# Design review: a nanobody against a salmonid rapsyn domain protein

The target is the rapsyn myristoylation/linker region N-terminal domain-containing protein from Salmonidae.

Target sequence: MGQDQTKQQVEKGLKLYQANQTDKALHVWTKVLEKTSDPGGKFRVLGCLITAHSEMGKYKEMLKVKQRERESPCQIH

Starting nanobody, numbered sequentially along the chain: QVQLVESGGGSVQAGGSLRLSCAASGNVSNLLLMGWFRQGPGKEREGVASIDLSGGSTYYTDSVKGRFTISQDNAKNTIYLQMNSLKPEDTAMYFCAGITRRPSGGSGGIPRAYWGRGTQVTVSS

The predicted pose of the binder on its target:
């Protein structure tokens, strides 16, 4: 996969991610990582994947905090 | 599971040097790509450098080119970031990150991402 195609596919993933189609975005970026030889493309995909996984982790942590608040009667928001 | 542990942070005067290390443990044979990210005070996390563990090819963000060098020691499952000519703008928490091709015990074909807890770098003028 060349530099121009890599850039196009990274941007395709970004559009899908911005449209809340996270699973599709992850799939697109996975294909870029597998097929590109462009180090800059790999760098960009690393950033995209870390960001996506971090946001999913923040949501899971938020749900855990909400559950702990229901189980701890002295908690205040 | 992969665990990433950073070390080598500290305080240094502008113009100085530091070397960060990131040791990987667990199911490390599946690591494809590793890199460094940083987050300065009041800033979003940004990529700094990456290395492809199979071929050794590297990439750097523009602000660190010529000053920072990423490298690997495959025998120790460790990557390094040599930081020279440090500037106050380089002050940040530095995180190691990595991507596996096949997550341990996971389903699907999506790579798993891992990152460490970070190591602080402070550059004084």
């Amino acid at each position: 996969m060349g530099q121009d195609q890599t850039k196009q596919q990274v941007e395709k993933g970004l559009k899908l991610y911005q449209a809340n189609q996270t699973d599709k975005a992850l799939h697109v970026w996975t294909k870029v990582l597998e097929k590109t030889s462009d180090p800059g493309g790999k760098f960009r995909v690393l950033g995209c994947l870390i960001t996506a996984h971090s946001e999913m982790g923040k949501y899971k942590e938020m749900l855990k905090v909400k559950q702990r608040e229901r189980e701890s009667p002295c908690q205040i928001h | 599971q992969v665990q990433l542990v950073e070390s080598g942070g500290g305080s240094v005067q502008a113009g100085g040097s530091l070397r960060l290390s990131c040791a990987a443990s667990g199911n490390v044979s599946n690591l494809l790509l590793m890199g460094w990210f940083r987050q300065g005070p009041g800033k979003e996390r940004e990529g700094v450098a990456s290395i492809d563990l199979s071929g050794g090819s590297t990439y750097y963000t523009d602000s660190v080119k010529g000053r920072f060098t990423i490298s690997q020691d495959n025998a120790k499952n460790t990557i390094y970031l040599q930081m020279n000519s440090l500037k106050p703008e380089d002050t940040a928490m530095y995180f190691c990150a990595g991507i596996t091709r096949r997550p341990s015990g996971g389903s699907g074909g999506i790579p798993r991402a891992y990152w460490g807890r970070g190591t602080q770098v402070t550059v004084s003028s």

All structures and binding outcomes here are computational predictions, and none has been measured.

## 1. Ser50Asn/Arg101Gln

In the starting design, the first lead, Ser50 of CDR2 rests against the target's Phe43, and Arg101 of CDR3 grazes the target's Glu34. Carrying Ser50Asn/Arg101Gln, the modelled complex appears far less stable than the starting one.

The mutant has no reliable placement on the target, so its contacts cannot be read. The larger asparagine may crowd the phenylalanine ring, and glutamine gives up a positive charge near a glutamate, but the two effects cannot be separated.

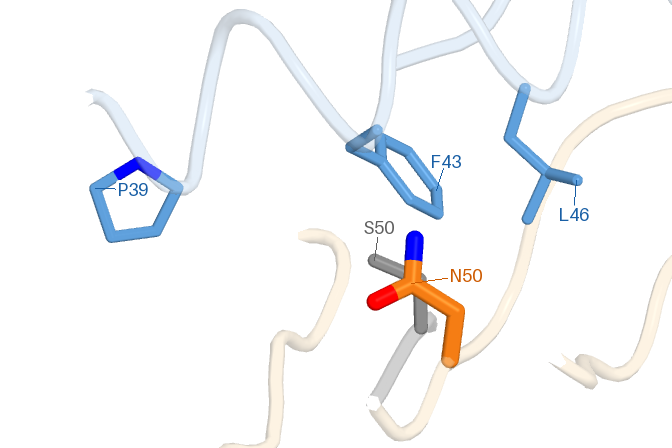
Ser50Asn near the target's Pro39, Phe43 and Leu46, with the old side chain gray, the new one orange and target residues blue. Dashes in these pictures mark polar contacts in a single prediction; the description keeps to bonds found in a majority of the models.

## 2. Asp52Glu/Thr58Ile

In CDR2, Asp52 forms a salt bridge with the target's Lys42, while Thr58 only brushes the target's Pro39. If Asp52Glu/Thr58Ile is applied to the current lead, binding is predicted to go down.

Glu52 keeps the salt bridge and also lies against the lysine, and Ile58 stays marginal. Elsewhere, the binder's Arg102 pairs with the target's Glu34, and its Ala113 reaches the target's Leu49. These added contacts do not explain the decline, and either mutation could be responsible.

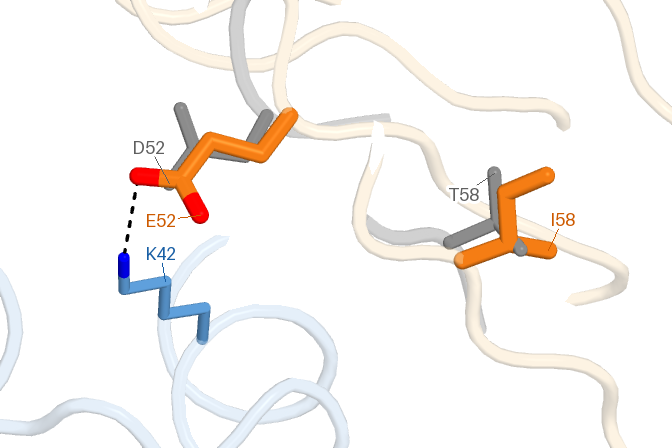
Asp52Glu/Thr58Ile, shown with the target's Lys42.

## 3. Ser50Arg/Ser57Val

Both serines belong to CDR2, with Ser50 against the target's Phe43 and Ser57 at the fringe of its Pro39. Introducing Ser50Arg/Ser57Val is expected to lower binding sharply relative to the current lead.

No trustworthy binding mode emerges. Both mutants that enlarge binder position 50 fare badly, which suggests little room beside Phe43, although each carries a second mutation that could contribute.

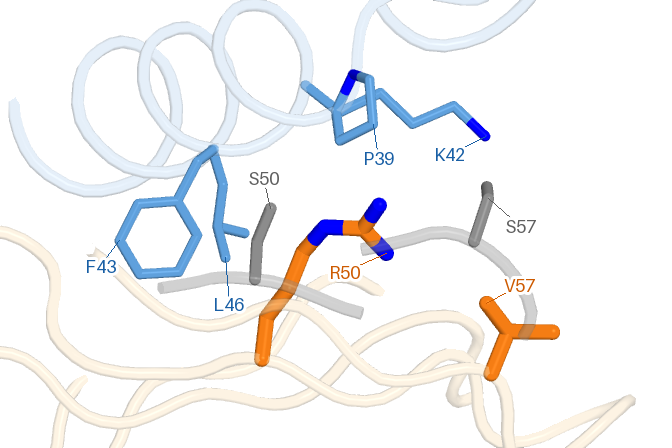
Ser50Arg/Ser57Val, shown with the target's Pro39, Lys42, Phe43 and Leu46.

## 4. Leu33Arg/Pro111Arg

The binder's Leu33, in CDR1, lies against the target's Lys42 and Leu46. Its Pro111, in CDR3, contacts the target's Thr30 and the target's own Leu33. With Leu33Arg/Pro111Arg, the predicted complex looks much less stable than that of the current lead.

The mutant cannot be positioned with confidence. Two nonpolar contact residues become long, charged ones, and burying either against this largely hydrophobic surface would probably be costly.

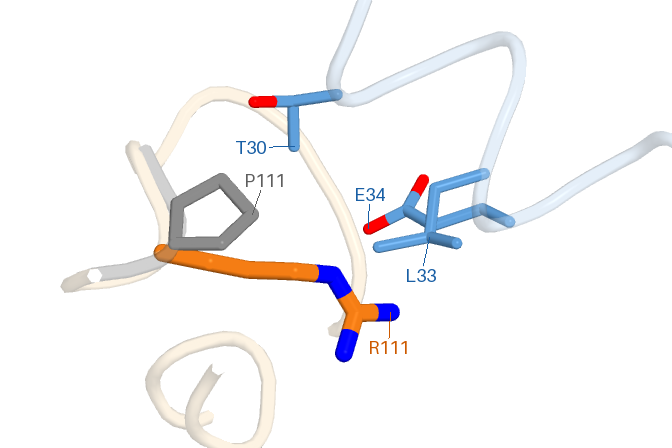
Pro111Arg, shown with the target's Thr30, Leu33 and Glu34.

## 5. Tyr59Gly/Ile99Met

Tyr59 of CDR2 covers the target's Pro39, Gly40 and Phe43, and Ile99 of CDR3 nestles against the target's Leu46 and Leu49. If the binder takes on Tyr59Gly/Ile99Met, predicted binding falls far below that of the current lead.

The model settles on no dependable arrangement. Glycine removes an entire aromatic ring from the interface, which seems more disruptive than exchanging one hydrophobic side chain for another, but neither mutation is tested alone.

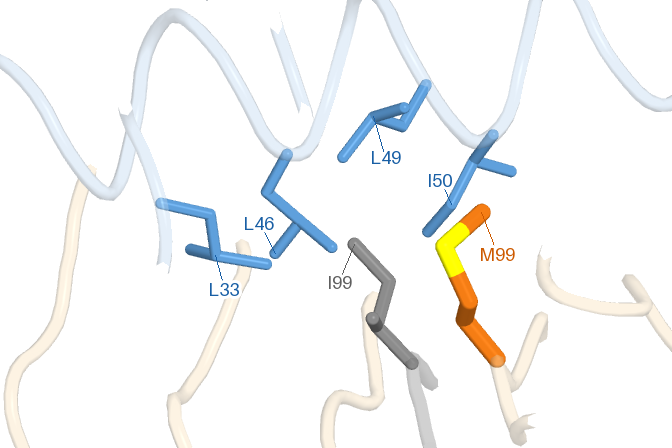
Ile99Met, shown with the target's Leu33, Leu46, Leu49 and Ile50.

## 6. Leu33Arg

This mutant changes only the CDR1 leucine that meets the target's Lys42 and Leu46. Introducing Leu33Arg is predicted to weaken binding greatly compared with the current lead.

The placement is again unreliable. Arginine would put a positive charge beside Lys42 and take away a hydrophobic partner for Leu46. Since this mutation is enough for a large loss, mutant 4 says little about arginine at binder position 111.

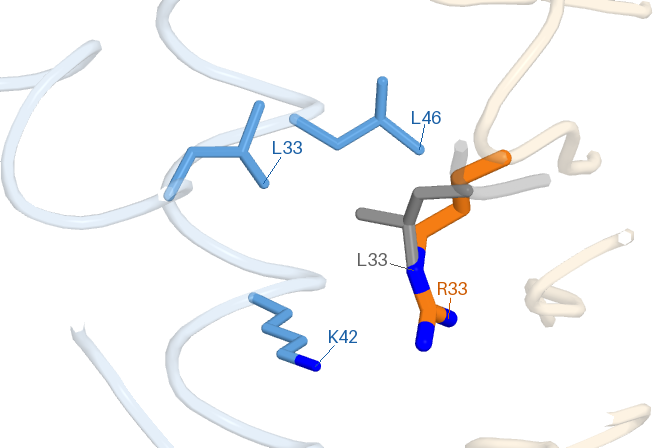
The binder's Leu33Arg, shown with the target's Leu33, Lys42 and Leu46.

## 7. Gly55Asp

Gly55 sits in CDR2 and makes no consistent contact with the target. Carrying Gly55Asp, the computed complex appears more stable than that of the current lead, and this mutant takes its place.

Asp55 forms a salt bridge with the target's Lys42. The binder's Asp52 keeps its own bridge and now also rests against that lysine, while its Arg102 pairs with the target's Glu34. The likely benefit is added negative charge around Lys42, from a position that had no contact to lose.

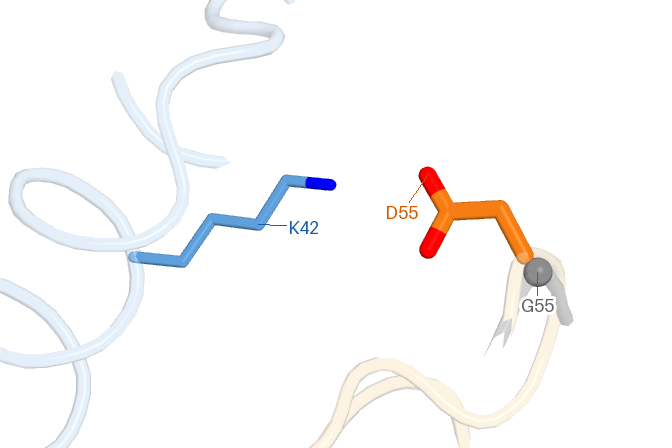
Gly55Asp, shown with the target's Lys42.

## 8. Pro111Ala/Arg112Thr

In the current lead, Pro111 of CDR3 leans on the target's Thr30, and the neighboring Arg112 has no lasting target contact. If Pro111Ala/Arg112Thr is applied, binding is expected to go up. The mutant becomes the current lead, with Gly55Asp retained.

Ala111 stays against Thr30 and adds a backbone hydrogen bond to it, while Thr112 lightly touches the target's His53. The binder's Ala113 settles against the target's Leu49 and Ile50, although the Arg102 salt bridge and the contact between framework Trp115 and Ile50 are lost. Replacing proline frees a backbone amide and relaxes the loop, which may let CDR3 fit the helices better. The gain belongs to the pair, since neither mutation is isolated.

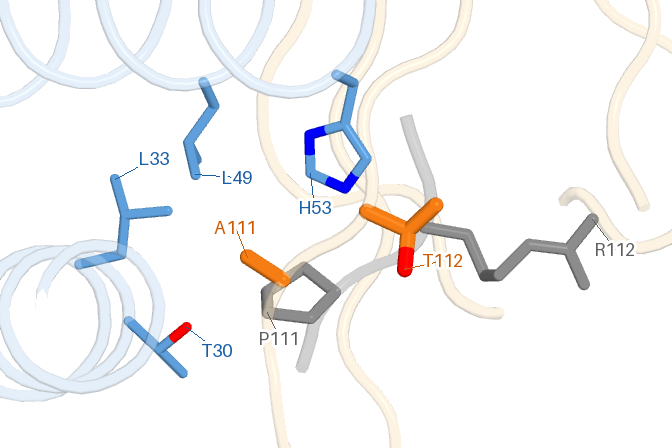
Pro111Ala/Arg112Thr, shown with the target's Thr30, Leu33, Leu49 and His53.

## 9. Leu33Trp/Ser57Met

The binder's Leu33 now rests mainly on the target's Lys42, and its Ser57 skims the target's Pro39 and Lys42. Introducing Leu33Trp/Ser57Met lowers predicted binding to well below that of the current lead.

Trp33 spreads across the target's Leu33, Lys42 and Leu46, and Met57 presses on Pro39. The binder's Ile99 also reaches the target's Ile50, and its Ala111 backbone hydrogen-bonds to His53. However, Asp55 loses its salt bridge, Asp52 its close packing with Lys42, and Ala113 its contact with Leu49. The added bulk may disturb the surrounding fit, though its source could be either mutation.

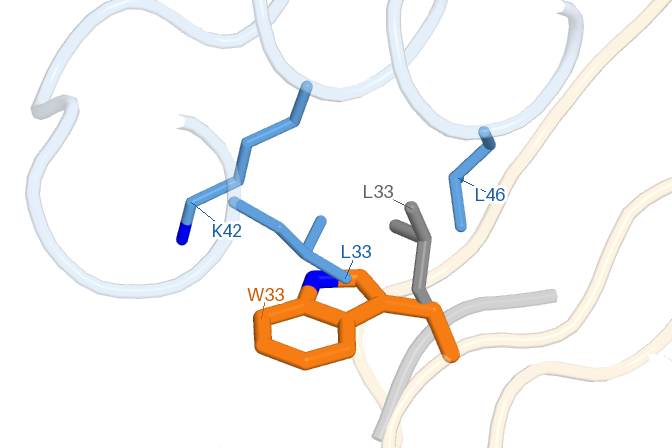
The binder's Leu33Trp, shown with the target's Leu33, Lys42 and Leu46.

## 10. Ile99Val

Ile99 of CDR3 spans the target's Leu46 and Leu49. Carrying Ile99Val, the modelled complex appears about as stable as that of the current lead, which keeps its isoleucine.

The shorter valine holds Leu49 but lets go of Leu46, and the binder's Trp115 regains the target's Ile50. A slightly smaller branched side chain seems adequate here. The Asp55 salt bridge and the packing of Asp52 against the target's Lys42 also disappear, so their loss need not signal a poorer design.

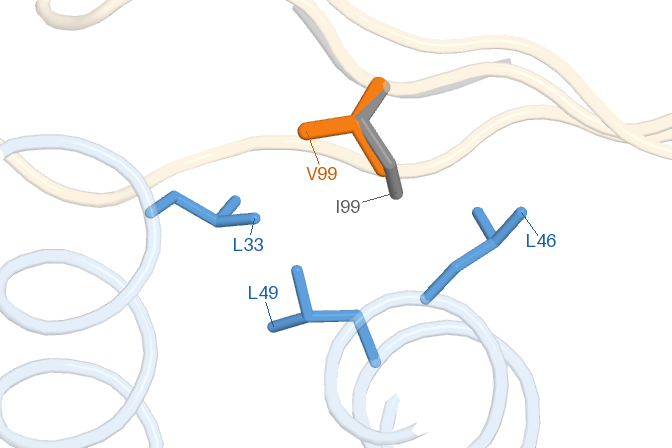
Ile99Val, shown with the target's Leu33, Leu46 and Leu49.

## 11. Leu33Asn/Thr112Phe

The binder's Leu33 lies along the target's Lys42, and its Thr112 just reaches the target's His53. If Leu33Asn/Thr112Phe is applied to the current lead, binding is predicted to drop steeply.

Asn33 makes only faint contact with the target's Leu33 and Lys42. Phe112 engages His53 no more than threonine does, and the binder's Trp115 returns to the target's Ile50. Charged, bulky and polar replacements at binder position 33 have now all appeared in much poorer mutants. This suggests a need for a medium-sized nonpolar side chain, though only arginine is tested alone.

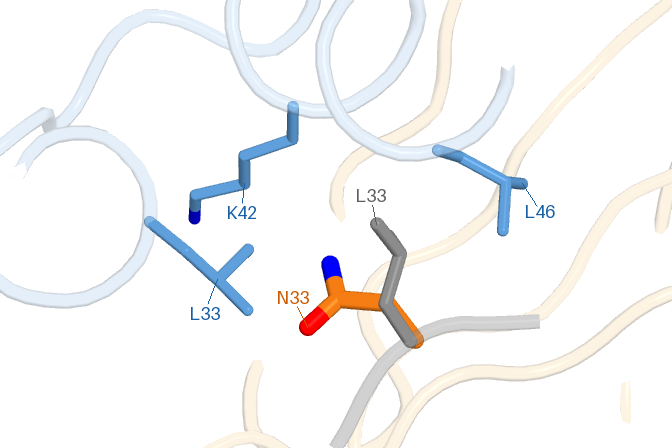
The binder's Leu33Asn, shown with the target's Leu33, Lys42 and Leu46.

## 12. Ile99Tyr

Here an aromatic residue replaces the CDR3 isoleucine that contacts the target's Leu46 and Leu49. Introducing Ile99Tyr is expected to lower binding relative to the current lead.

Tyr99 keeps both leucines and also reaches the target's Leu33. As with valine, the binder's Trp115 gains Ile50, while Asp55 loses its salt bridge and Asp52 its packing with Lys42. Because valine shows those same shifts without a penalty, the likelier cause is a large, polar-tipped ring fitting poorly among the leucines.

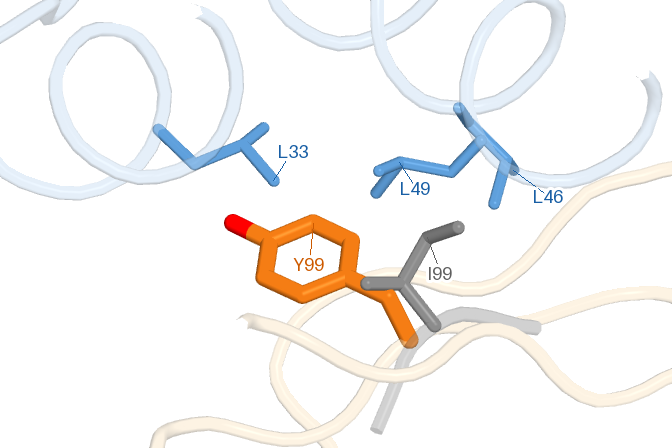
Ile99Tyr, shown with the target's Leu33, Leu46 and Leu49.

## 13. Ala97Met/Ala113Gly

In CDR3, Ala97 meets the target's Ile50, and Ala113 fits against its Leu49, Ile50 and His53. With Ala97Met/Ala113Gly, the predicted complex appears far less stable than that of the current lead.

Met97 contacts both Leu46 and Ile50, whereas Gly113 only grazes Ile50 and His53. The binder's Ile99 and Trp115 also pick up Ile50, and its Ala111 backbone bonds to His53. Losing a well-placed methyl group and loosening the loop may outweigh these gains, or methionine may overfill the space. The pair does not distinguish these explanations.

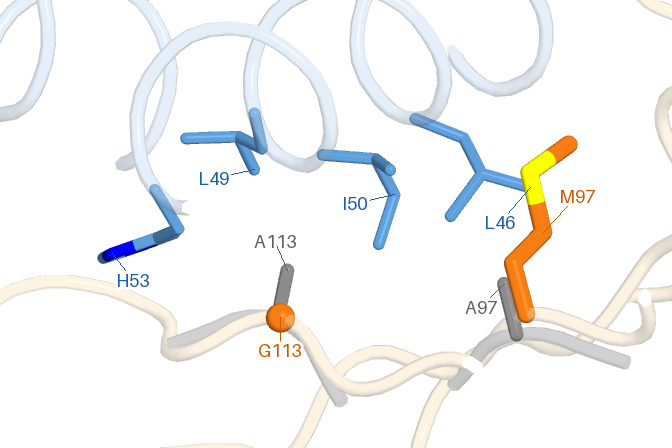
Ala97Met/Ala113Gly, shown with the target's Leu46, Leu49, Ile50 and His53.

## 14. Gly109Ser

Gly109 of CDR3 makes only glancing contact with the target's Thr30. If Gly109Ser is applied, predicted binding stays roughly flat, and the current lead is unchanged.

Ser109 brushes the target's His27, Thr30 and Glu34 without engaging any firmly, and the binder's Trp115 regains the target's Ile50. This position probably lies at the rim, where a small polar group fits but adds little.

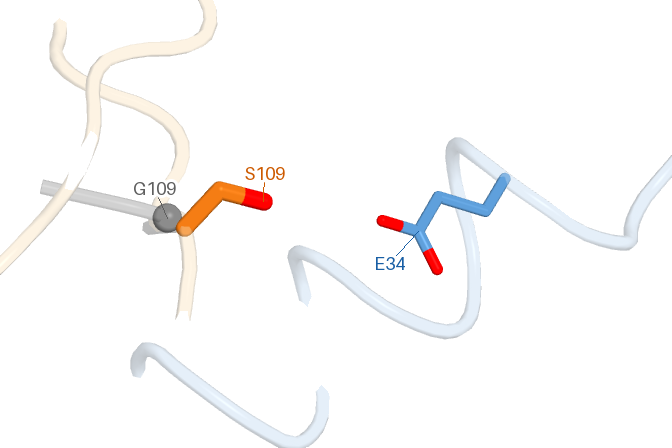
Gly109Ser, shown with the target's Glu34.

## 15. Thr112Glu

Thr112 of CDR3 sits at the edge of the target's His53. Introducing Thr112Glu is predicted to lower binding substantially from that of the current lead.

Glu112 still touches His53 only lightly, but the binder shifts on the target, and its Asp55 loses the salt bridge to Lys42. The local contacts do not explain so large a loss. Earlier leads accommodate arginine here, so length alone is an unlikely cause, and the negative charge may favor a different placement.

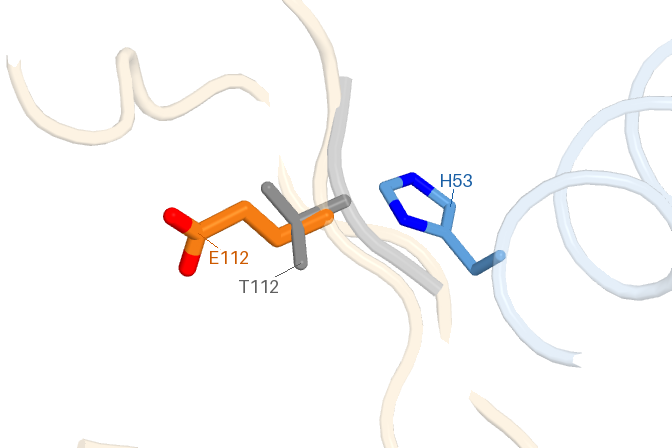
Thr112Glu, shown with the target's His53.

## 16. Gly35Asn

Gly35 of CDR1 is only just in contact with the target's Leu46. Carrying Gly35Asn, the computed complex appears less stable than that of the current lead.

Asn35 presses against Leu46, and the binder's Trp115 regains Ile50, while Asp55 loses its salt bridge and Asp52 its packing with the target's Lys42. A polar amide is probably a poor occupant of the tight, nonpolar space that glycine leaves for the leucine.

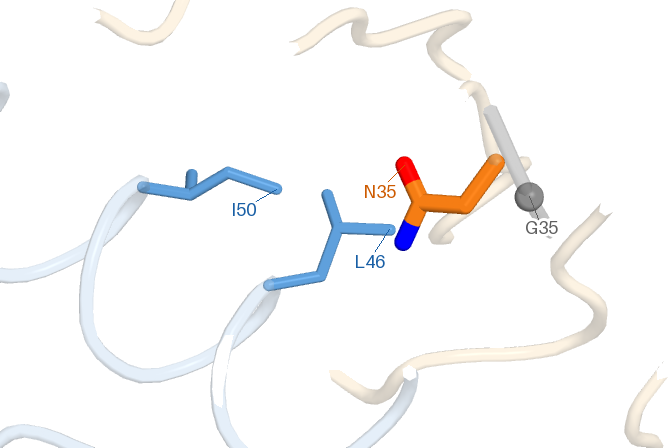
Gly35Asn, shown with the target's Leu46 and Ile50.

## The best design

The best design is mutant 8, which carries Gly55Asp/Pro111Ala/Arg112Thr. It is predicted to bind far better than the starting nanobody, and its interface is modelled with confidence.

Final sequence: QVQLVESGGGSVQAGGSLRLSCAASGNVSNLLLMGWFRQGPGKEREGVASIDLSDGSTYYTDSVKGRFTISQDNAKNTIYLQMNSLKPEDTAMYFCAGITRRPSGGSGGIATAYWGRGTQVTVSS

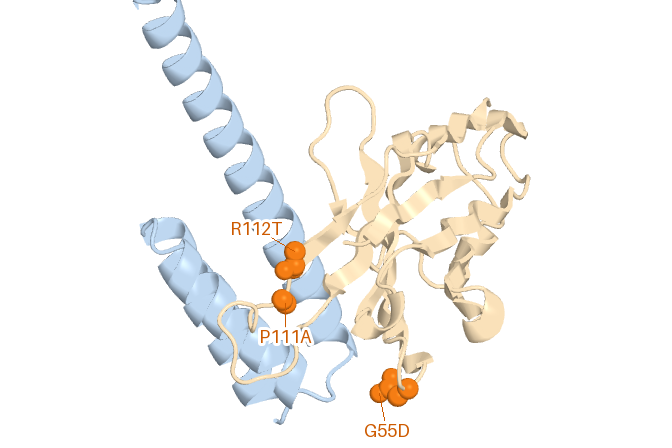
The whole final complex, with the target pale blue, the binder pale orange and side chains that differ from the start as orange spheres.

## What this target wants from a binder

The predictions favor close nonpolar packing against the target's helices around Leu46, Leu49 and Ile50. The binder supplies this through framework Phe37, the small Ala97 and Ala113, and a branched aliphatic residue at position 99, either isoleucine or valine. Its Trp115 covers the target's His53 and Ser54, and its Ile110 meets Leu26, although Phe37, Ile110 and Trp115 are never varied.

Around the target's Lys42, the predictions favor aspartates at binder positions 52 and 55 and leucine at 33. The binder's small Ser50 and aromatic Tyr59 seem worth keeping against the target's Phe43, on the evidence of paired mutations. In CDR3, Ala111 and Thr112 are favored together, with the alanine backbone hydrogen-bonded to the target's Thr30.

The clearest things to avoid in the binder are arginine at 33, glutamate at 112, tyrosine at 99 and asparagine at 35, each of which lowers predicted binding on its own. Larger side chains often add contacts here while faring worse, so the predictions favor matching size and charge to the site over simply touching more of the target.